# Redesigning a minibinder against a bacterial acylphosphatase

The target, a bacterial acylphosphatase: MPTRFEVSGLVQGVGYRYYVYRQAARLGVCGYVRNQPDGSVEVVAEGTPDALRELEDLLRRGPAHAQVIRVVRCPIEAVSVGADFRIEV

The starting design, a helical minibinder of 92 residues: MIFELLKKLMSPLELERLKELIEKKAKGEASDEELEQMFYNFQDAAVAALEMPKEEREEVYEFILEEVKSAFKSKPNKGYYKEMEELIKELR

Predicted complex (target, then binder):
């Protein structure tokens, strides 16, 4: 079951989506990262519990130019996230 | 037109800011921090472009490479152009 993260802060226009893409690929996590209209970033991820825990820690850190204020997680009912990790728009 | 393609790869706010950064760069008025912001937006766009048809994706990549080259050609010790070139090579 995939997990949804909503990341708030100064997280758009700072390379956050690319940062998440690289971390997810390294961790073997599938899913996507997407900018939201309210300025937040959505991450939908499926992987092992340990990989998802590590991903969440990395989401709270962010790349050097981001200012992450809050990361909220919740499970979602998703049909499939596929076999890779993508940046979506 | 390139900005119609970029519109598919980023939020309206990001696109508006990116247009401003590109114009400031062209005038020689962009700060180092503003050029870095442009670079980071382009990294996101390059990966997002994987979802585009090949011909459109290549148009985006050629644009990104030229903009980063012109922004950082006088600053080769930062390595930004080489980093973008390597990323796009990997994505292709």
């Amino acid at each position: 079951m995939p997990t949804r993260f909503e990341v708030s802060g100064l997280v758009q226009g700072v390379g956050y989506r690319y940062y998440v893409y690289r971390q997810a690929a390294r961790l073997g996590v599938c899913g996507y990262v997407r900018n939201q209209p309210d300025g937040s970033v959505e991450v939908v991820a499926e992987g092992t519990p340990d990989a998802l825990r590590e991903l969440e820690d990395l989401l709270r850190r962010g790349p050097a130019h981001a200012q992450v204020i809050r990361v909220v997680r919740c499970p979602i009912e998703a049909v499939s996230v596929g076999a890779d990790f993508r940046i979506e728009v | 037109m390139i900005f119609e393609l970029l519109k598919k790869l980023m939020s309206p706010l990001e696109l508006e800011r990116l247009k401003e950064l590109i114009e400031k760069k062209a005038k020689g008025e962009a700060s180092d921090e503003e050029l870095e912001q442009m670079f980071y937006n382009f990294q996101d766009a390059a990966v997002a472009a994987l979802e585009m048809p090949k011909e459109e994706r290549e148009e985006v990549y050629e644009f990104i490479l030229e903009e980063v080259k012109s922004a950082f050609k006088s600053k080769p010790n930062k390595g930004y152009y080489k980093e973008m070139e390597e990323l796009i090579k990997e994505l292709r």

Let's begin with the site on the target. A loop running from Q12 through G13 and V14 to G15 led into a helix bearing Y16, R17, Y18, Y21 and R22. Around these lay N35 on a strand, H65 on another loop, and I87, E88 and V89 at the end of the chain. The binder faced this surface mostly with its third helix, with further contacts from its first, second and fifth.

Every structure here was modelled, and every effect on binding comes from computation rather than experiment. Each variant was built on the running best and compared with it.

## The Q12–G15 loop and the helix beyond it

We start with E14S, which probably bound more loosely than the starting design. The binder's E14, on helix 2, had formed a salt bridge with the target's R17, hydrogen-bonded to N35 and the backbone of G13, and rested against Q12 and G13. With serine, the complex could not be modelled with confidence. Serine is short and uncharged, so it presumably could not take over those interactions.

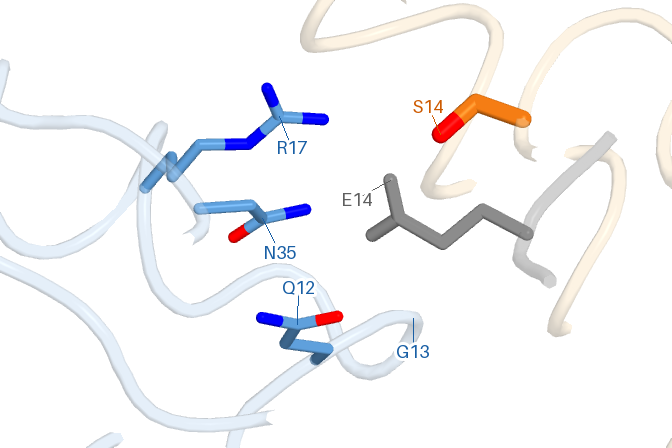
E14S beside the target's Q12, G13, R17 and N35, with the old side chain in gray, the new one in orange and target residues in blue. Each close-up shows one of several predicted models, with close polar atoms joined by dashes; some don't hold up in repeat predictions, and the text doesn't count them.

Next came Q37F with E56K, and predicted affinity went up. On binder helix 3, Q37 had only grazed the target's G13, whereas phenylalanine lay against V14 and H65. An aromatic ring suits a valine and the flat face of a histidine. Position 56, on helix 4, made no lasting contact either way. That makes F37 the likelier cause, though the edits were not separated. Both were carried forward.

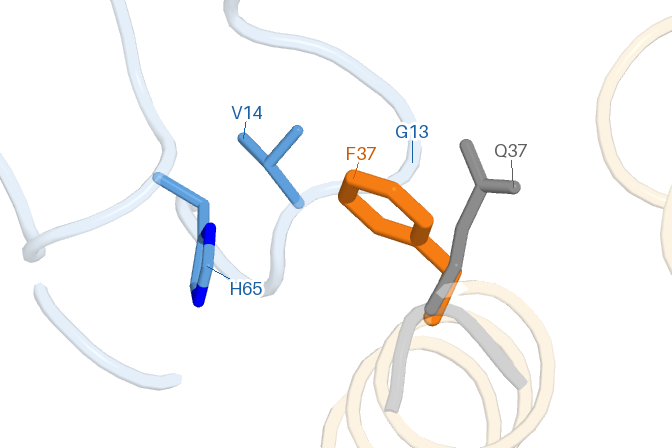
Q37F with the target's G13, V14 and H65.

For K8E with Q43G, the model suggested poorer recognition of the target. The binder's K8, on helix 1, had only brushed V89, and glutamate found no steady partner. Q43, on helix 3, had leaned on the target's Y18, which glycine hardly reached. The binder's V47 also lost Y18 and its A48 lost I87, although its E83 gained a salt bridge to R22. Glycine removes packing surface and tends to destabilize helices, which may explain the decline. The pair was dropped.

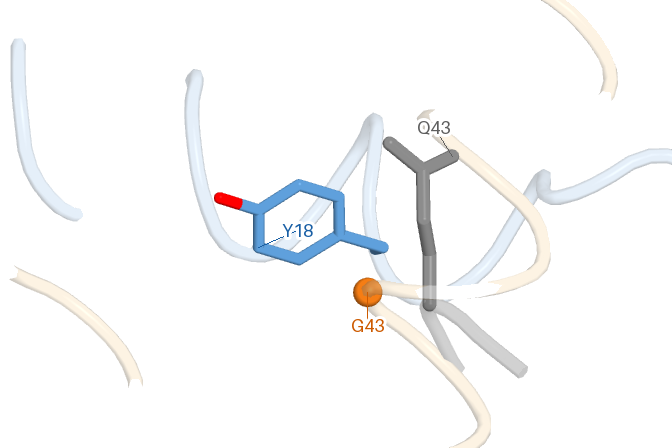
Q43G with the target's Y18.

After N41K with L91I, predicted binding was reduced. The binder's N41, on helix 3, had sat against the target's G13 and hydrogen-bonded to its backbone, while lysine barely made contact. Position 91, on helix 5, lost a faint touch on Y21. The whole binder shifted: its E36 picked up H65 and its D44 reached the G13 backbone, but its E14 lost the bonds to G13, R17 and N35. A compact amide may fit this loop better than a long cation. Neither edit was kept.

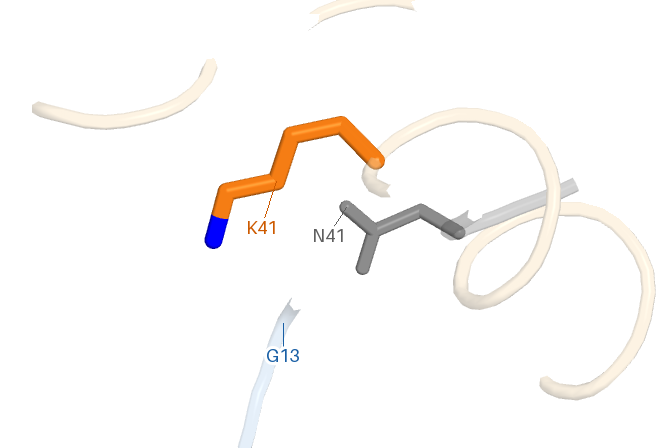
N41K with the target's G13.

L9F with Q43M was probably looser than the running best. The binder's L9, on helix 1, had hydrogen-bonded through its backbone to the target's R17, but phenylalanine only skimmed R17 and V89. Methionine at 43 still packed against Y18. Elsewhere, the binder's E14 lost its bond to G13, and its A48 came off I87. Perhaps the larger ring displaced the backbone, though M43 cannot be cleared. Both edits were discarded.

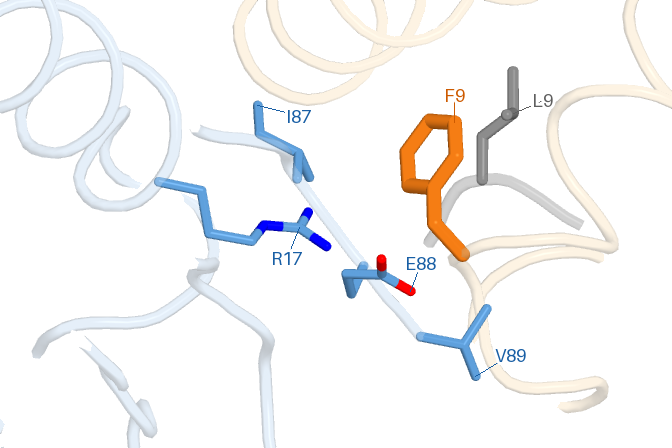
L9F with the target's R17, I87, E88 and V89.

## Around R17, H65 and the target's C-terminus

With D44Y, predicted affinity fell sharply. The binder's D44, midway along helix 3, had nestled against the target's G15 and R17, forming a salt bridge with R17 and a hydrogen bond to the backbone of Y18. A small carboxylate is well suited to the start of a helix, where backbone NH groups are exposed. Tyrosine gave no reliable model of the complex, plausibly because it removed the charge and added bulk. Aspartate stayed.

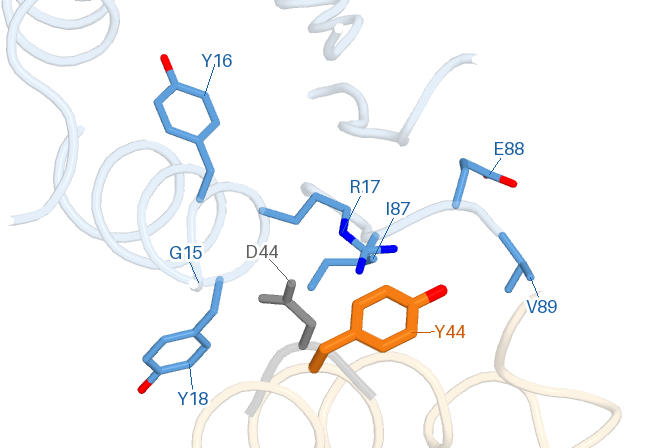
D44Y with the target's G15 to Y18 and I87 to V89.

The model suggested that M10Q with Y40Q greatly hindered recognition. The binder's M10, in a loop, had lightly touched the target's R17 and V89, while Y40 on helix 3 had rested on H65. The variant had no dependable docked position, so there were no new contacts to inspect. Both edits traded a largely nonpolar side chain for an amide, and either could have cost packing at the interface or within the binder. They were set aside.

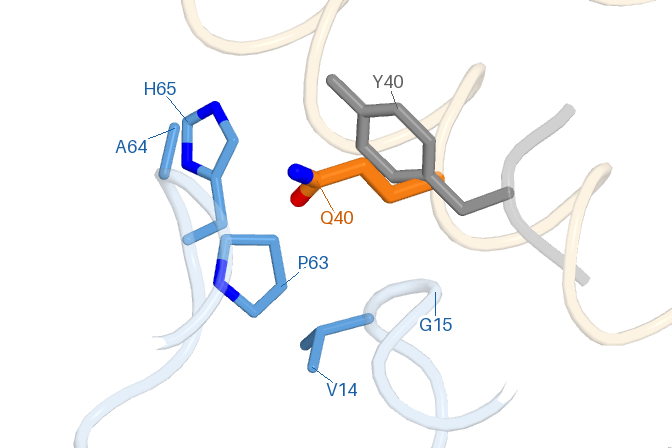
Y40Q with the target's V14, G15, P63, A64 and H65.

Binding after E14N was tentatively predicted to be weaker, and the edit was not retained. In place of the binder's glutamate, with its links to the target's G13, R17 and N35, we had a complex that could not be placed confidently. Asparagine can make hydrogen bonds, but like serine it is shorter and neutral, so polarity alone seemed insufficient.

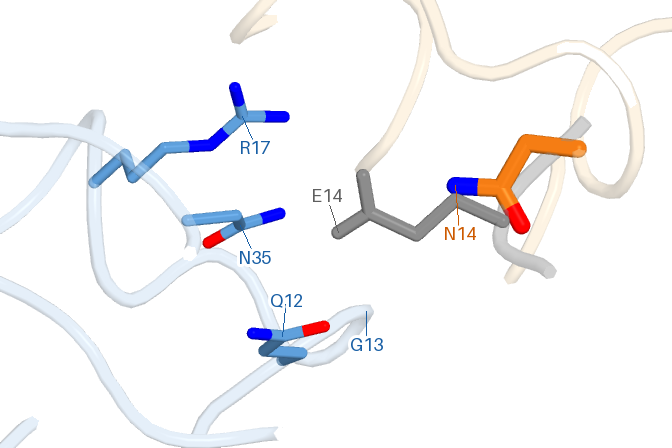
E14N with the target's Q12, G13, R17 and N35.

E51N probably bound much more tightly than the running best. The binder's E51, on helix 3, had made only glancing contact with the target's R86 and I87. Asparagine hydrogen-bonded to R86 and to the backbone of I87, and packed against V89. You might have expected glutamate to do better near an arginine. But an amide can both donate and accept hydrogen bonds, and its shorter reach apparently matched this strand. Removing a negative charge near the target's E88 may also have helped. This became the running best.

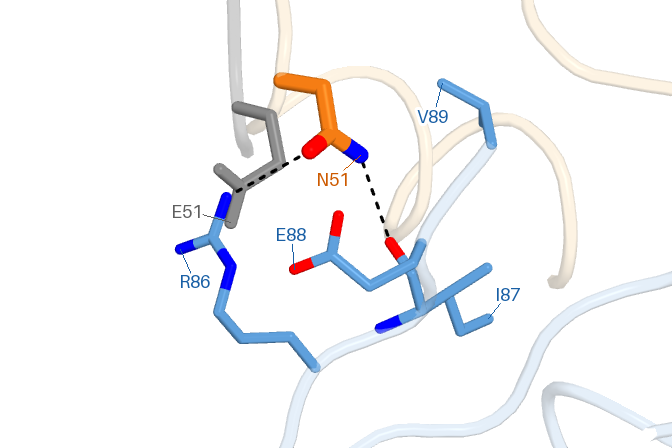
E51N with the target's R86, I87, E88 and V89.

For D44S with E90K, predicted affinity dropped steeply. Serine at binder position 44 still touched the target's R17 and hydrogen-bonded to the Y18 backbone, but the salt bridge and the G15 contact were gone. On helix 5, E90 had been just within reach of R22, and lysine made no steady contact. The binder's N51 also slipped off V89. Together with D44Y, this pointed to a need for charge at 44, although a lysine near R22 may have shared the blame. Neither edit survived.

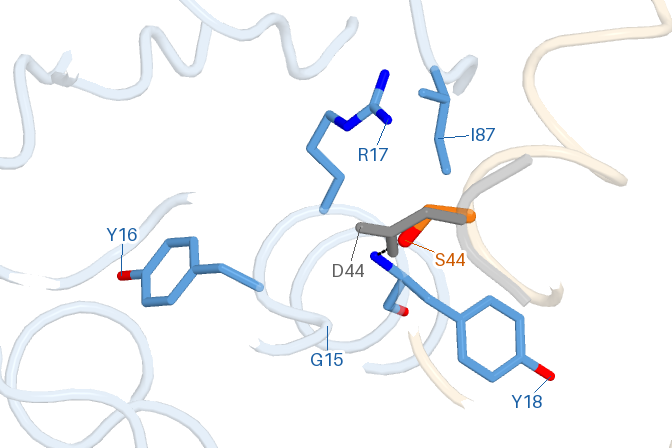
D44S with the target's G15, Y16, R17, Y18 and I87.

D44Y then came up again, now alongside N51, and the model again suggested far poorer recognition. The binder's aspartate had held the same contacts with the target's G15, R17 and Y18, and tyrosine again left the docking uncertain. The added bonds at position 51 apparently could not compensate, so D44 remained.

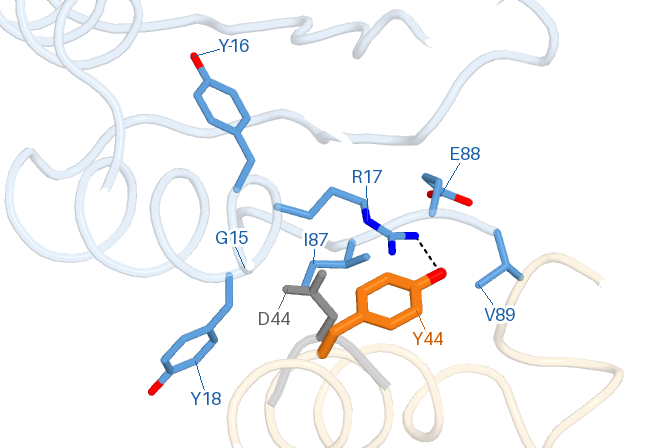
D44Y, in the design carrying N51, with the target's G15 to Y18 and I87 to V89.

After E14Q, predicted binding was greatly reduced. This is an instructive comparison, because glutamine has nearly the length and shape of glutamate but lacks its charge. Even so, the binder's network with the target's Q12, G13, R17 and N35 gave way to a complex with no trustworthy arrangement. The likely lesson is that the carboxylate itself mattered, and it was retained.

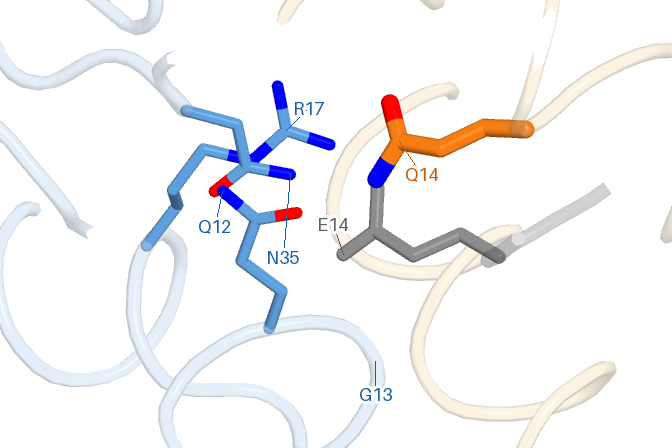
E14Q with the target's Q12, G13, R17 and N35.

## The V14 and H65 patch

Y40L was probably tighter than the running best. By this stage, the binder's Y40 only grazed the target's V14, G15 and H65. Leucine settled against V14 and H65, and the binder's E36 gained packing on H65 too. A smaller nonpolar side chain seemed to fit better beside F37. Glutamine had also been smaller than tyrosine, but it was polar and had come with another edit. L40 was carried forward.

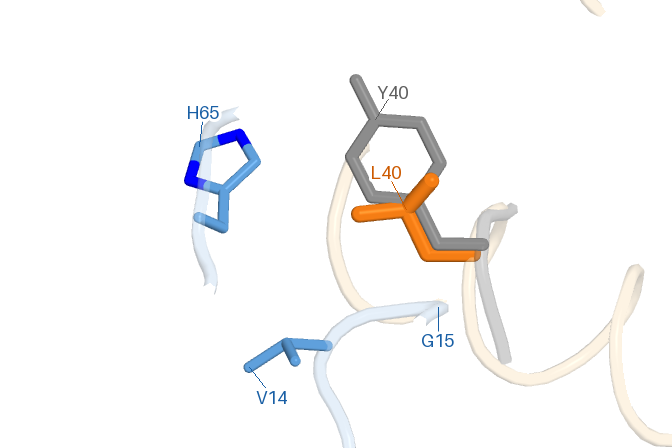
Y40L with the target's V14, G15 and H65.

With E36F, predicted affinity went down a long way. The binder's E36, on helix 3, had both packed against the target's H65 and hydrogen-bonded to it. Phenylalanine kept the packing but could not make that bond, and the binder's N51 lost V89 further along the helix. So H65 seemed to favor a polar partner here, alongside its nonpolar neighbors. Glutamate was kept.

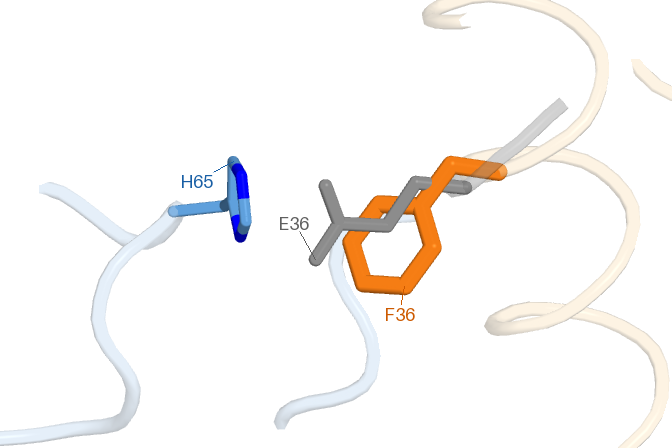
E36F with the target's H65.

The model suggested that F37E with E58K severely impaired recognition. The binder's F37 had covered the target's V14 and H65, while glutamate merely brushed G13. Position 58, on helix 4, had no stable contact before or after. The binder also lost the bonds from its L9 to R17 and its S11 to Q12, and the packing of its E14 on Q12. Replacing a ring with a charge at a nonpolar patch is the likelier explanation. The pair was dropped.

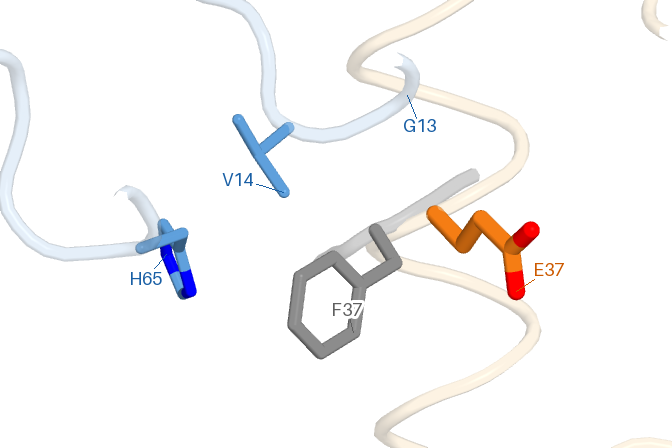
F37E with the target's G13, V14 and H65.

## From G13 across to Y18 and Y21

Binding after M10I with E14W was predicted to be far weaker. The binder's M10 had scarcely touched the target's R17, whereas E14 had its full network with Q12, G13, R17 and N35. No convincing complex emerged. Tryptophan is bulky and cannot form a salt bridge, which fits the other results at 14, though the isoleucine's share is unknown. Neither edit went forward.

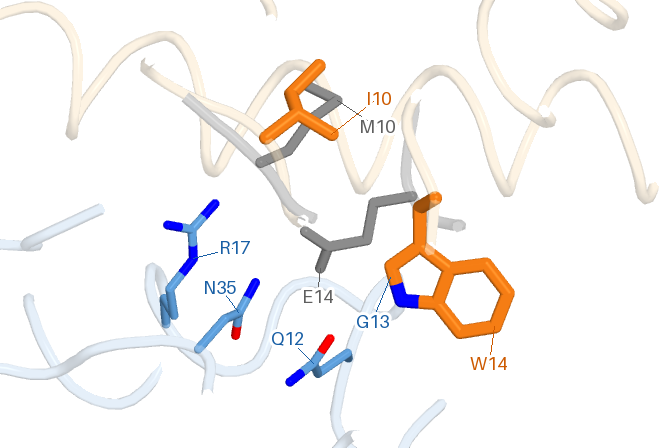
E14W and M10I with the target's Q12, G13, R17 and N35.

E14V was probably much looser than the running best, and it was discarded. Here we could see what was lost: valine barely reached the target's G13 and made none of glutamate's polar bonds. The binder's S11 also lost its bond to Q12, its F37 came off H65, and its D44 came off G15. This suggests that E14 helped position the rest of the interface.

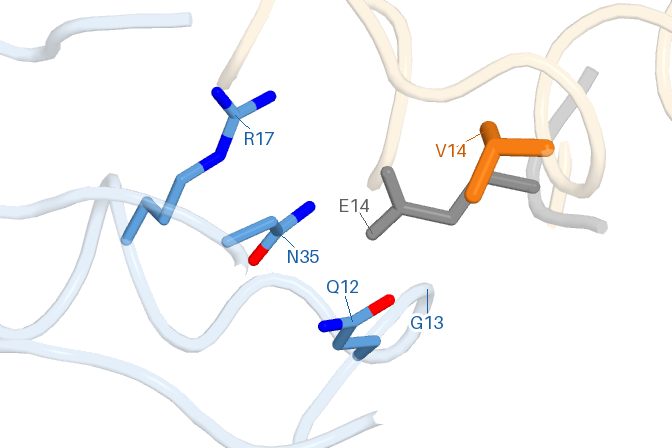
E14V with the target's Q12, G13, R17 and N35.

For F37V with V47F, predicted affinity fell substantially. Valine at binder position 37 kept the target's H65 but lost V14. On the same helix, phenylalanine at 47 packed against Y18, Y21 and I87, just as valine had. Meanwhile, the binder's N51 lost V89, and its E90 lost a salt bridge with R22. Too little bulk at 37, too much at 47, or both could explain this. The running best stood.

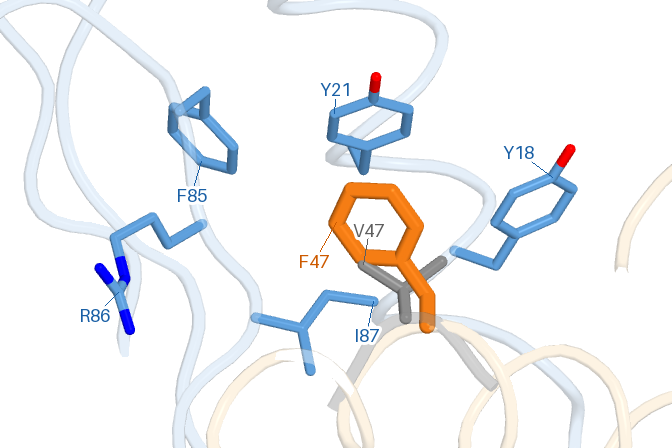
V47F with the target's Y18, Y21, F85, R86 and I87.

## What this target wants

The best design overall carried Q37F, E56K, E51N and Y40L. It was predicted to bind far better than the start, with a confidently modelled interface.

Its sequence: MIFELLKKLMSPLELERLKELIEKKAKGEASDEELEFMFLNFQDAAVAALNMPKEKREEVYEFILEEVKSAFKSKPNKGYYKEMEELIKELR

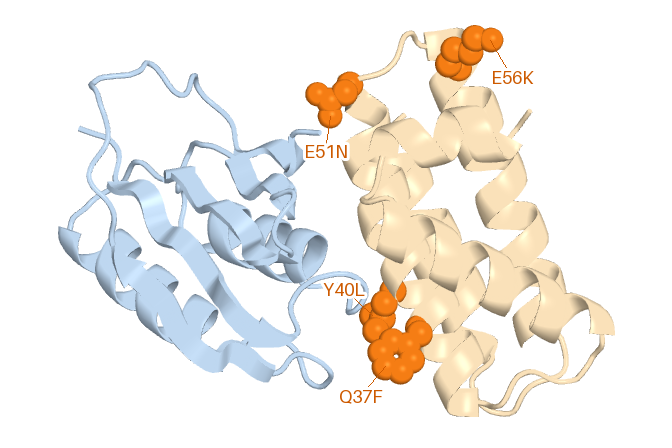
The final complex, with the target in pale blue, the binder in pale orange and the side chains that differ from the start as orange spheres.

So what should you take away? The predictions favor two carboxylates on the binder facing the target's R17: glutamate at 14, which also reaches G13 and N35, and aspartate at 44, which also meets the Y18 backbone. Every variant replacing either was predicted to bind more weakly, even with so close a mimic as glutamine at 14.

At the target's V14 and H65, they favor nonpolar packing from the binder's F37 and L40, with E36 supplying a hydrogen bond. They also favor a short amide at binder position 51, against the target's I87 backbone and V89. With less certainty, since these positions were only edited in pairs, they support keeping the binder's N41 at G13, Q43 and V47 at Y18, L9 at R17, and E90 at R22.

The predictions argue against neutralizing either central carboxylate, placing polar side chains at 37 or 40, and adding aromatic bulk where a smaller residue already fits or makes a hydrogen bond.